The target is the transcriptional regulator MraZ from an Acidimicrobiia bacterium.

Target sequence: MGGIVLTGEHARSLDDKGRLSLPPAFRSVLAEGAYVAIYKQCLGIWTAEEARSALERLEAAVRAGEATGDEFRRFSSSLEPATVDAQGRLNLPASKREVLGLDKNVVLVGVFNRGEVWDADEWESVLSERSSDDIGRWL

Starting binder sequence: SEEEEEEEEEAAEEAELMPEFQKKFQKIENRLKDKLSPAEMEDLRDEFYLYFRLMVRKRRAAKAAAAQ

All structures and outcomes here are computed from models of the interface, not measured.

## Trial 1: Leu50Tyr

Leu50Tyr, in the binder's second helix, is predicted to destabilize the complex. The leucine nestles among the target's Trp123, Val126, Leu127 and Arg130, whereas the tyrosine variant cannot be placed reliably. A larger, hydroxyl-tipped ring probably fits this mostly nonpolar patch poorly. The starting design remains the running best.

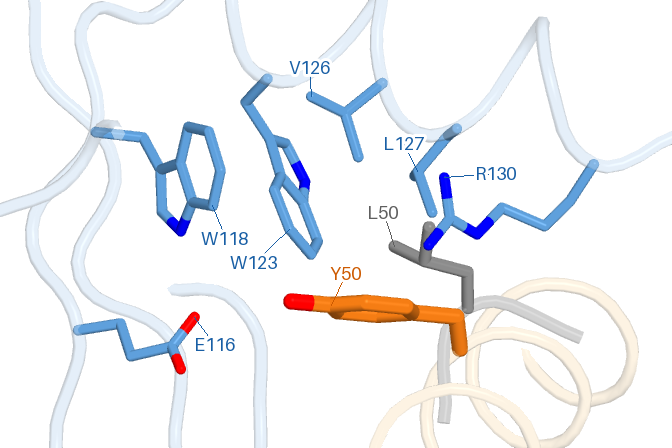
Leu50Tyr, with the old side chain gray, the new one orange, and target residues including Trp123, Val126 and Leu127 blue. Dashes in these pictures mark polar contacts in a single prediction; a bond that most other predictions lack is treated as absent in the text.

## Trial 2: Glu8Ile+Glu10Phe+Arg53Leu

With Glu8Ile+Glu10Phe+Arg53Leu, the design is predicted to bind more weakly, and its placement becomes uncertain. The two first-helix glutamates make little contact, but binder Arg53 forms a salt bridge with target Glu9 that leucine cannot. That loss is a plausible cause, though the swaps are not separated.

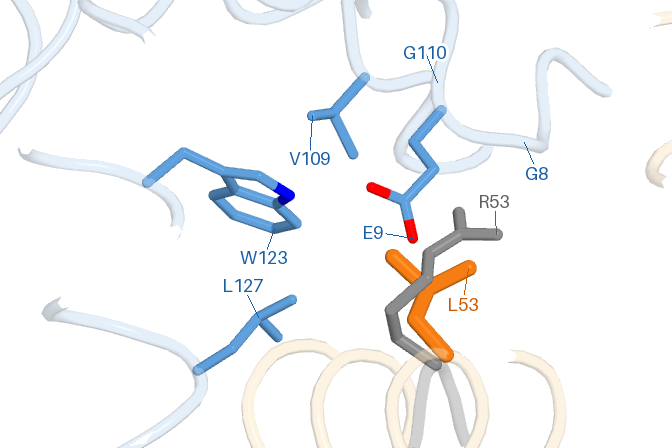
Arg53Leu beside target Glu9, Trp123 and Leu127.

## Trial 3: Glu10Leu+Glu14Asp+Glu42Gln

Glu10Leu+Glu14Asp+Glu42Gln is predicted to destabilize the complex, leaving no dependable bound model. In the running best, binder Glu14 hydrogen-bonds to the backbone of target Gly8, and binder Glu42 to target Tyr39. The shorter aspartate may not reach its partner, but no single swap can be blamed.

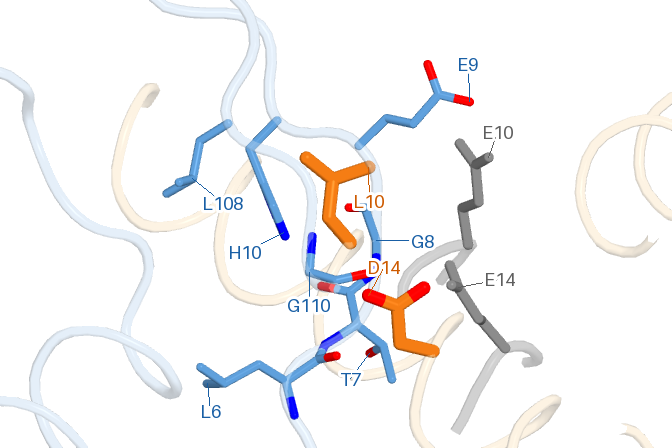
Glu14Asp and Glu10Leu, overlaid on the earlier pose, near target Thr7, Gly8 and Glu9.

## Trial 4: Phe48Tyr

The Phe48Tyr variant is predicted to bind more weakly. Phe48, in the binder's second helix, rests against target Ile135 and Leu139, while tyrosine yields no clear arrangement. Its hydroxyl may be costly to bury beside side chains that offer no hydrogen bond.

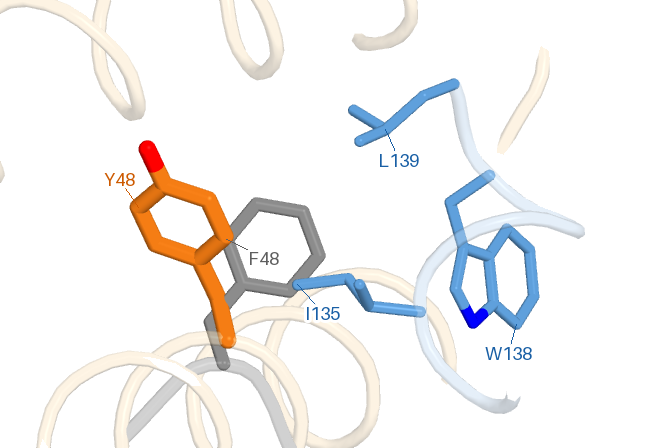
Phe48Tyr beside target Ile135, Trp138 and Leu139.

## Trial 5: Glu40Arg

Glu40Arg is predicted to stabilize the complex and joins the running best. Neither side chain at this second-helix position touches the target consistently, so direct contacts do not explain the gain. Elsewhere, binder Ser37 now meets target Glu66, and binder Glu42 loses its hydrogen bond to target Tyr39.

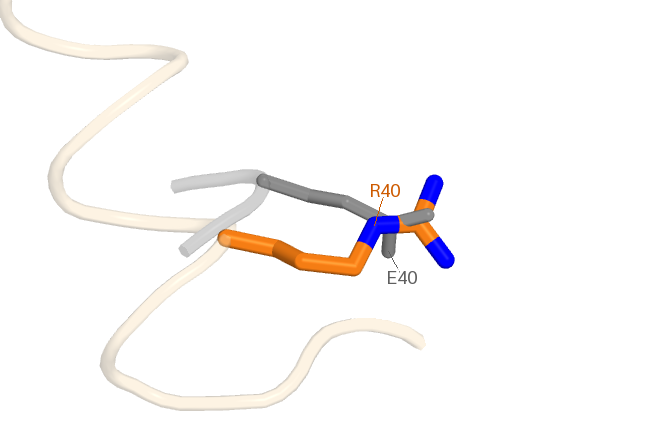
Glu40Arg, with no target residue near enough to draw.

## Trial 6: Ala39Tyr+Arg45Gln+Tyr51Asp

Together, the second-helix swaps Ala39Tyr+Arg45Gln+Tyr51Asp are predicted to destabilize the complex greatly. The new tyrosine reaches target Leu58 and Ala61, and the glutamine makes no lasting contact. Binder Asp51 gains salt bridges to target Arg130 and Arg137, but replaces a ring lying across target Arg130, Ser131, Asp134 and Ile135. The new contacts apparently fail to offset what is lost.

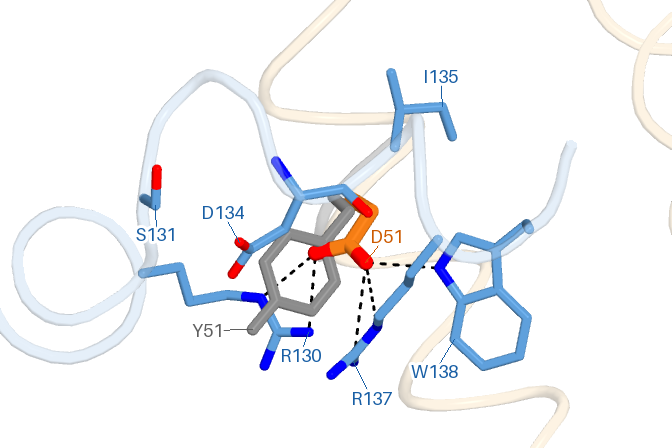
Tyr51Asp among target Arg130, Ile135, Arg137 and Trp138.

## Trial 7: Glu10Phe+Glu42Gln+Phe48Ala

Carrying Glu10Phe+Glu42Gln+Phe48Ala, the design is predicted to bind more tightly and becomes the running best. Binder Phe10 lies against target Gly8 and Glu9, where the glutamate had no steady partner. Binder Gln42 only grazes the target, and Ala48 keeps contact with target Trp138 while giving up Ile135. The new ring may help, but its share is unknown. Glu10Phe and Glu42Gln both appeared in losing combinations, so a group's result need not apply to each member.

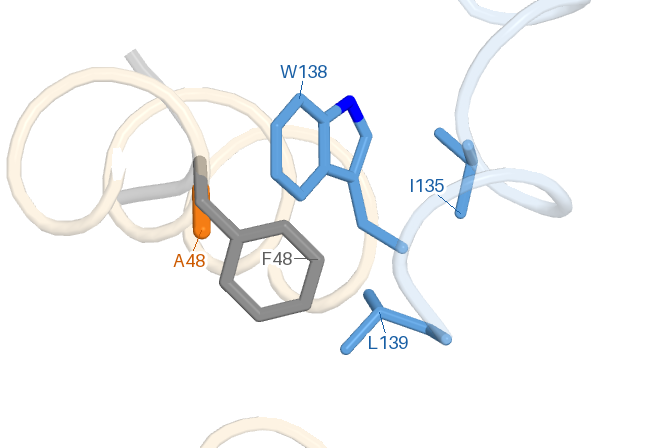
Phe48Ala facing target Ile135, Trp138 and Leu139.

## Trial 8: Tyr51Asp

On its own, Tyr51Asp is predicted to destabilize the complex. The aspartate again pairs with target Arg130 and Arg137, but sits near the target's negatively charged Asp134 and loses the ring's contact with Ile135. Repulsion and reduced packing probably outweigh the salt bridges.

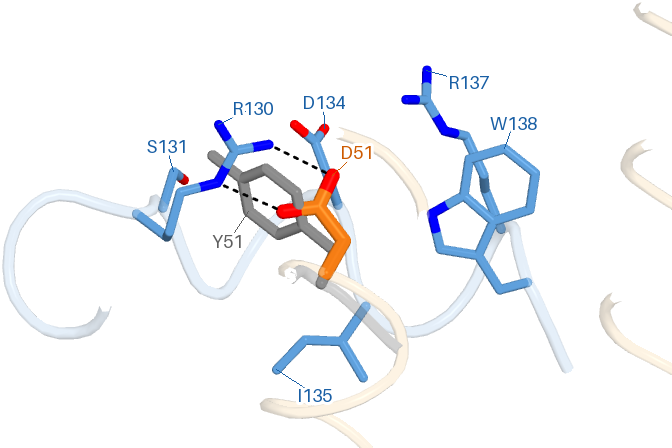
Tyr51Asp near target Arg130, Asp134 and Arg137.

## Trial 9: Arg53Met

With Arg53Met, the design is predicted to bind far more weakly. Methionine touches target Val109 and Trp123, but cannot reproduce the arginine's salt bridge to target Glu9 or hydrogen bond to the Gly110 backbone. As with the earlier leucine, a greasy chain seems a poor substitute for the charged tip.

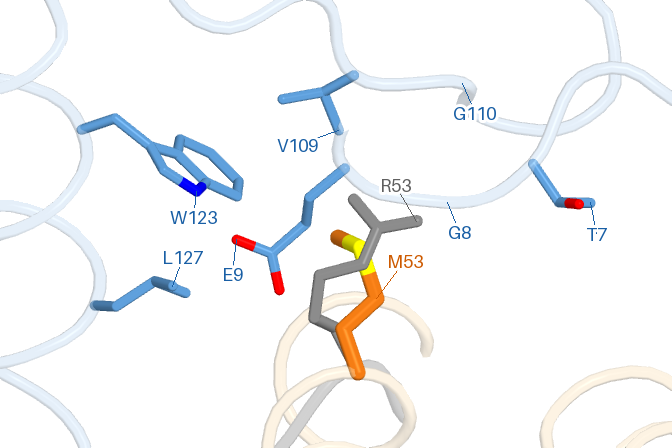
Arg53Met among target Glu9, Val109, Gly110 and Trp123.

## Trial 10: Glu8Gly+Ala39Tyr+Arg45Gln

Glu8Gly+Ala39Tyr+Arg45Gln is predicted to destabilize the complex severely, and no trustworthy bound model emerges. None of the original residues makes much contact, so lost contacts explain little. Glycine's flexibility could loosen the first helix, although this trial does not isolate it.

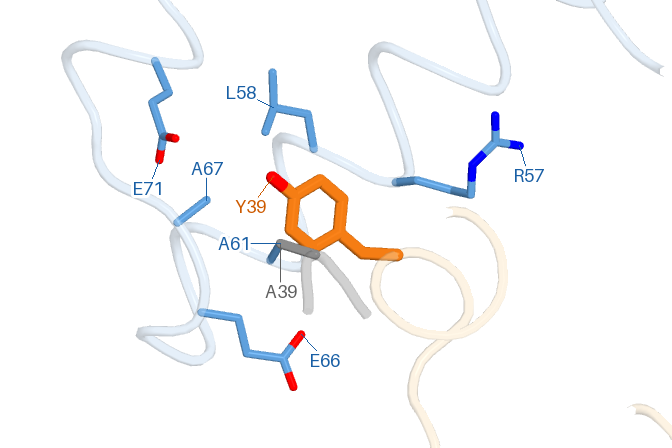
Ala39Tyr near target Leu58, Ala61 and Glu66.

## Trial 11: Ala11Thr

The first-helix variant Ala11Thr is predicted to bind much more weakly. The binder's alanine sits against target Thr7 and hydrogen-bonds to it through the backbone. Threonine loses both interactions and meets target Gly8 and His10 instead. Its branched side chain probably prevents the same close approach.

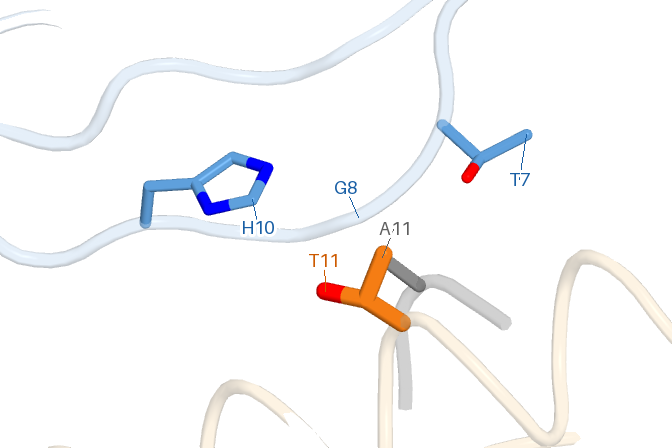
Ala11Thr beside target Thr7, Gly8 and His10.

## Trial 12: Ala39Tyr+Arg45Gln+Tyr49Ala

Ala39Tyr+Arg45Gln+Tyr49Ala is predicted to destabilize the complex. The added tyrosine again reaches target Leu58 and Ala61, and the glutamine brushes target Met1. Trimming binder Tyr49 keeps contact with target Phe112 but loses Val111, which may contribute to the result.

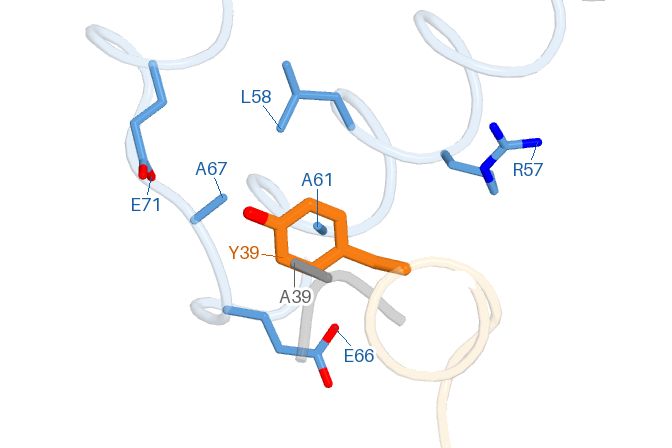
Ala39Tyr facing target Leu58, Ala61, Glu66 and Ala67.

## Trial 13: Leu54Phe

With Leu54Phe in its second helix, the design is predicted to bind far more weakly. Leucine fits among target Leu127, Arg130 and Ile135, while the variant finds no convincing position. The rigid ring is probably too bulky for that space.

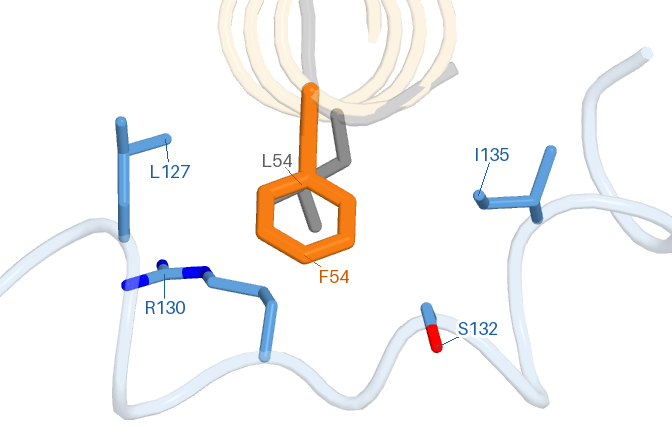
Leu54Phe, overlaid on the earlier pose, among target Leu127, Arg130 and Ile135.

## Trial 14: Tyr49Ala

Tyr49Ala alone is predicted to destabilize the complex. Like the tyrosine, the alanine touches target Val111 and Phe112, but the binder shifts, and its Ala11 loses the backbone hydrogen bond to target Thr7. The large ring may act as a spacer that keeps other contacts aligned.

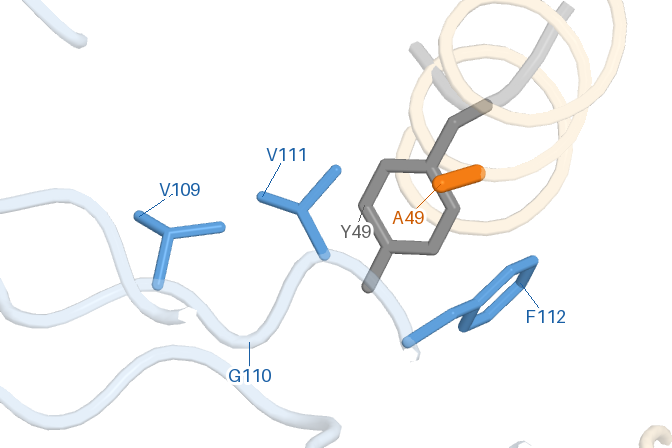
Tyr49Ala beside target Val111 and Phe112.

## Trial 15: Glu7Lys

The first-helix charge reversal Glu7Lys is predicted to destabilize the complex sharply. The glutamate forms a salt bridge with target Arg12 and a hydrogen bond to the backbone of target Ala11. The lysine variant has no reliable placement, plausibly because it sets one positive charge against another.

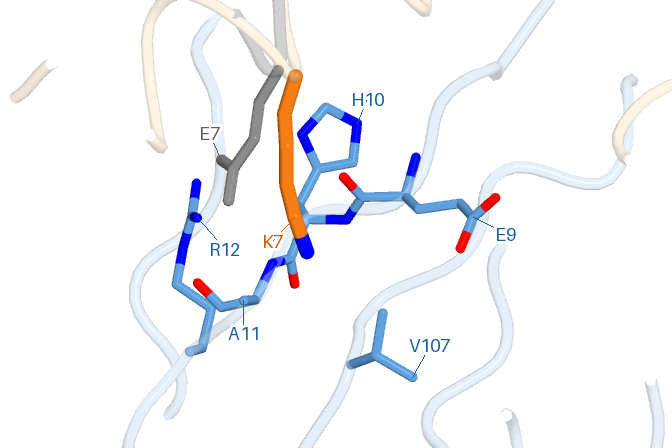
Glu7Lys, overlaid on the earlier pose, near target His10, Ala11 and Arg12.

## Trial 16: Phe21Arg

After Phe21Arg in the first helix, the design is predicted to bind more weakly. Phenylalanine spans target Phe112 and Leu139, whereas arginine keeps only Leu139. A charged group likely suits these hydrophobic neighbours less well than a ring.

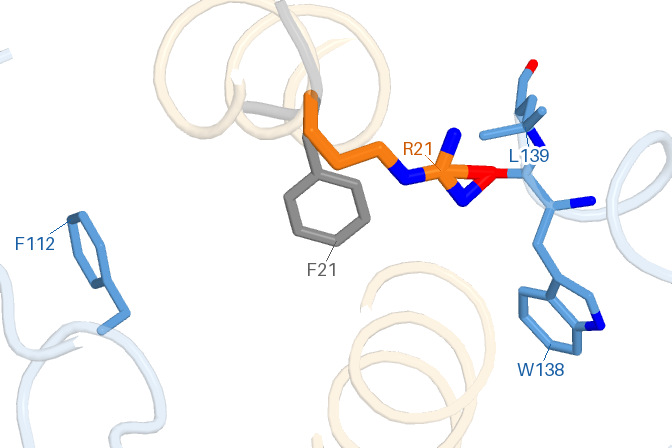
Phe21Arg near target Phe112 and Leu139.

## Trial 17: Met18Phe+Lys24His+Phe52Leu

Met18Phe+Lys24His+Phe52Leu is predicted to stabilize the complex, and all three swaps are kept. In the binder's first helix, Phe18 retains methionine's contacts with target Val5 and Phe112, while His24 stays against target Leu139 without lysine's hydrogen bond. In the second, Leu52 keeps target Leu139 but leaves Phe112. Packing around target Phe112 may improve, though the contacts single out no cause.

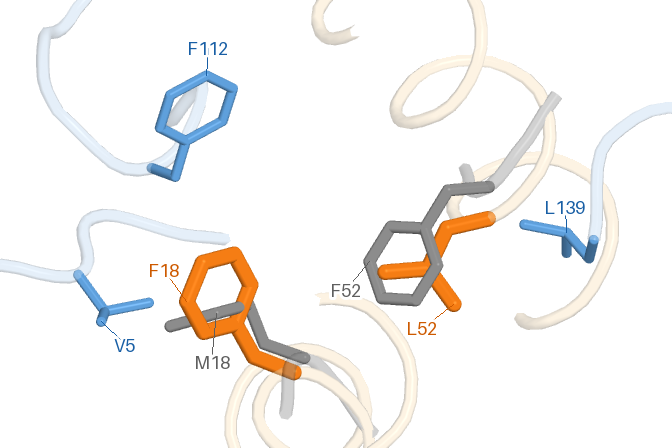
Met18Phe and Phe52Leu around target Val5, Phe112 and Leu139.

## The resulting design

The overall best carries Glu10Phe+Met18Phe+Lys24His+Glu40Arg+Glu42Gln+Phe48Ala+Phe52Leu and is predicted to bind far more tightly than the start.

Final sequence: SEEEEEEEEFAAEEAELFPEFQKHFQKIENRLKDKLSPARMQDLRDEAYLYLRLMVRKRRAAKAAAAQ

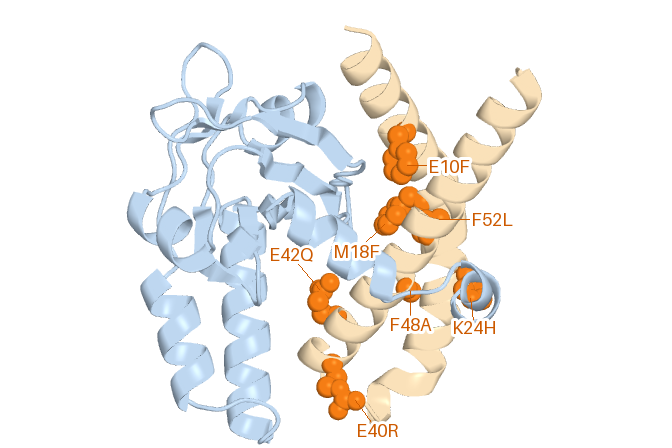
The final complex, with the target pale blue, the binder pale orange and changed side chains as orange spheres.

## What MraZ wants from a binder

The predictions favor complementary charges: binder Glu7 opposite target Arg12, and binder Arg53 opposite target Glu9. They also favor a small alanine at binder position 11, close against target Thr7.

For packing, they favor leucines at binder positions 50 and 54, along the target's Trp123 to Ile135 stretch. Aromatic rings are preferred at binder position 21 by target Leu139, at 49 by target Val111 and Phe112, and at 51 by target Ile135 and Trp138. Binder Arg40 is favored without a steady contact, while the other retained swaps are supported only as groups.

The models argue against bulkier side chains at binder positions 11, 50 and 54, tyrosine at 48, and alanine at 49. They also disfavor reversing the charge at 7, removing it at 53, or trading the rings at 21 and 51 for charged groups, even where new salt bridges form.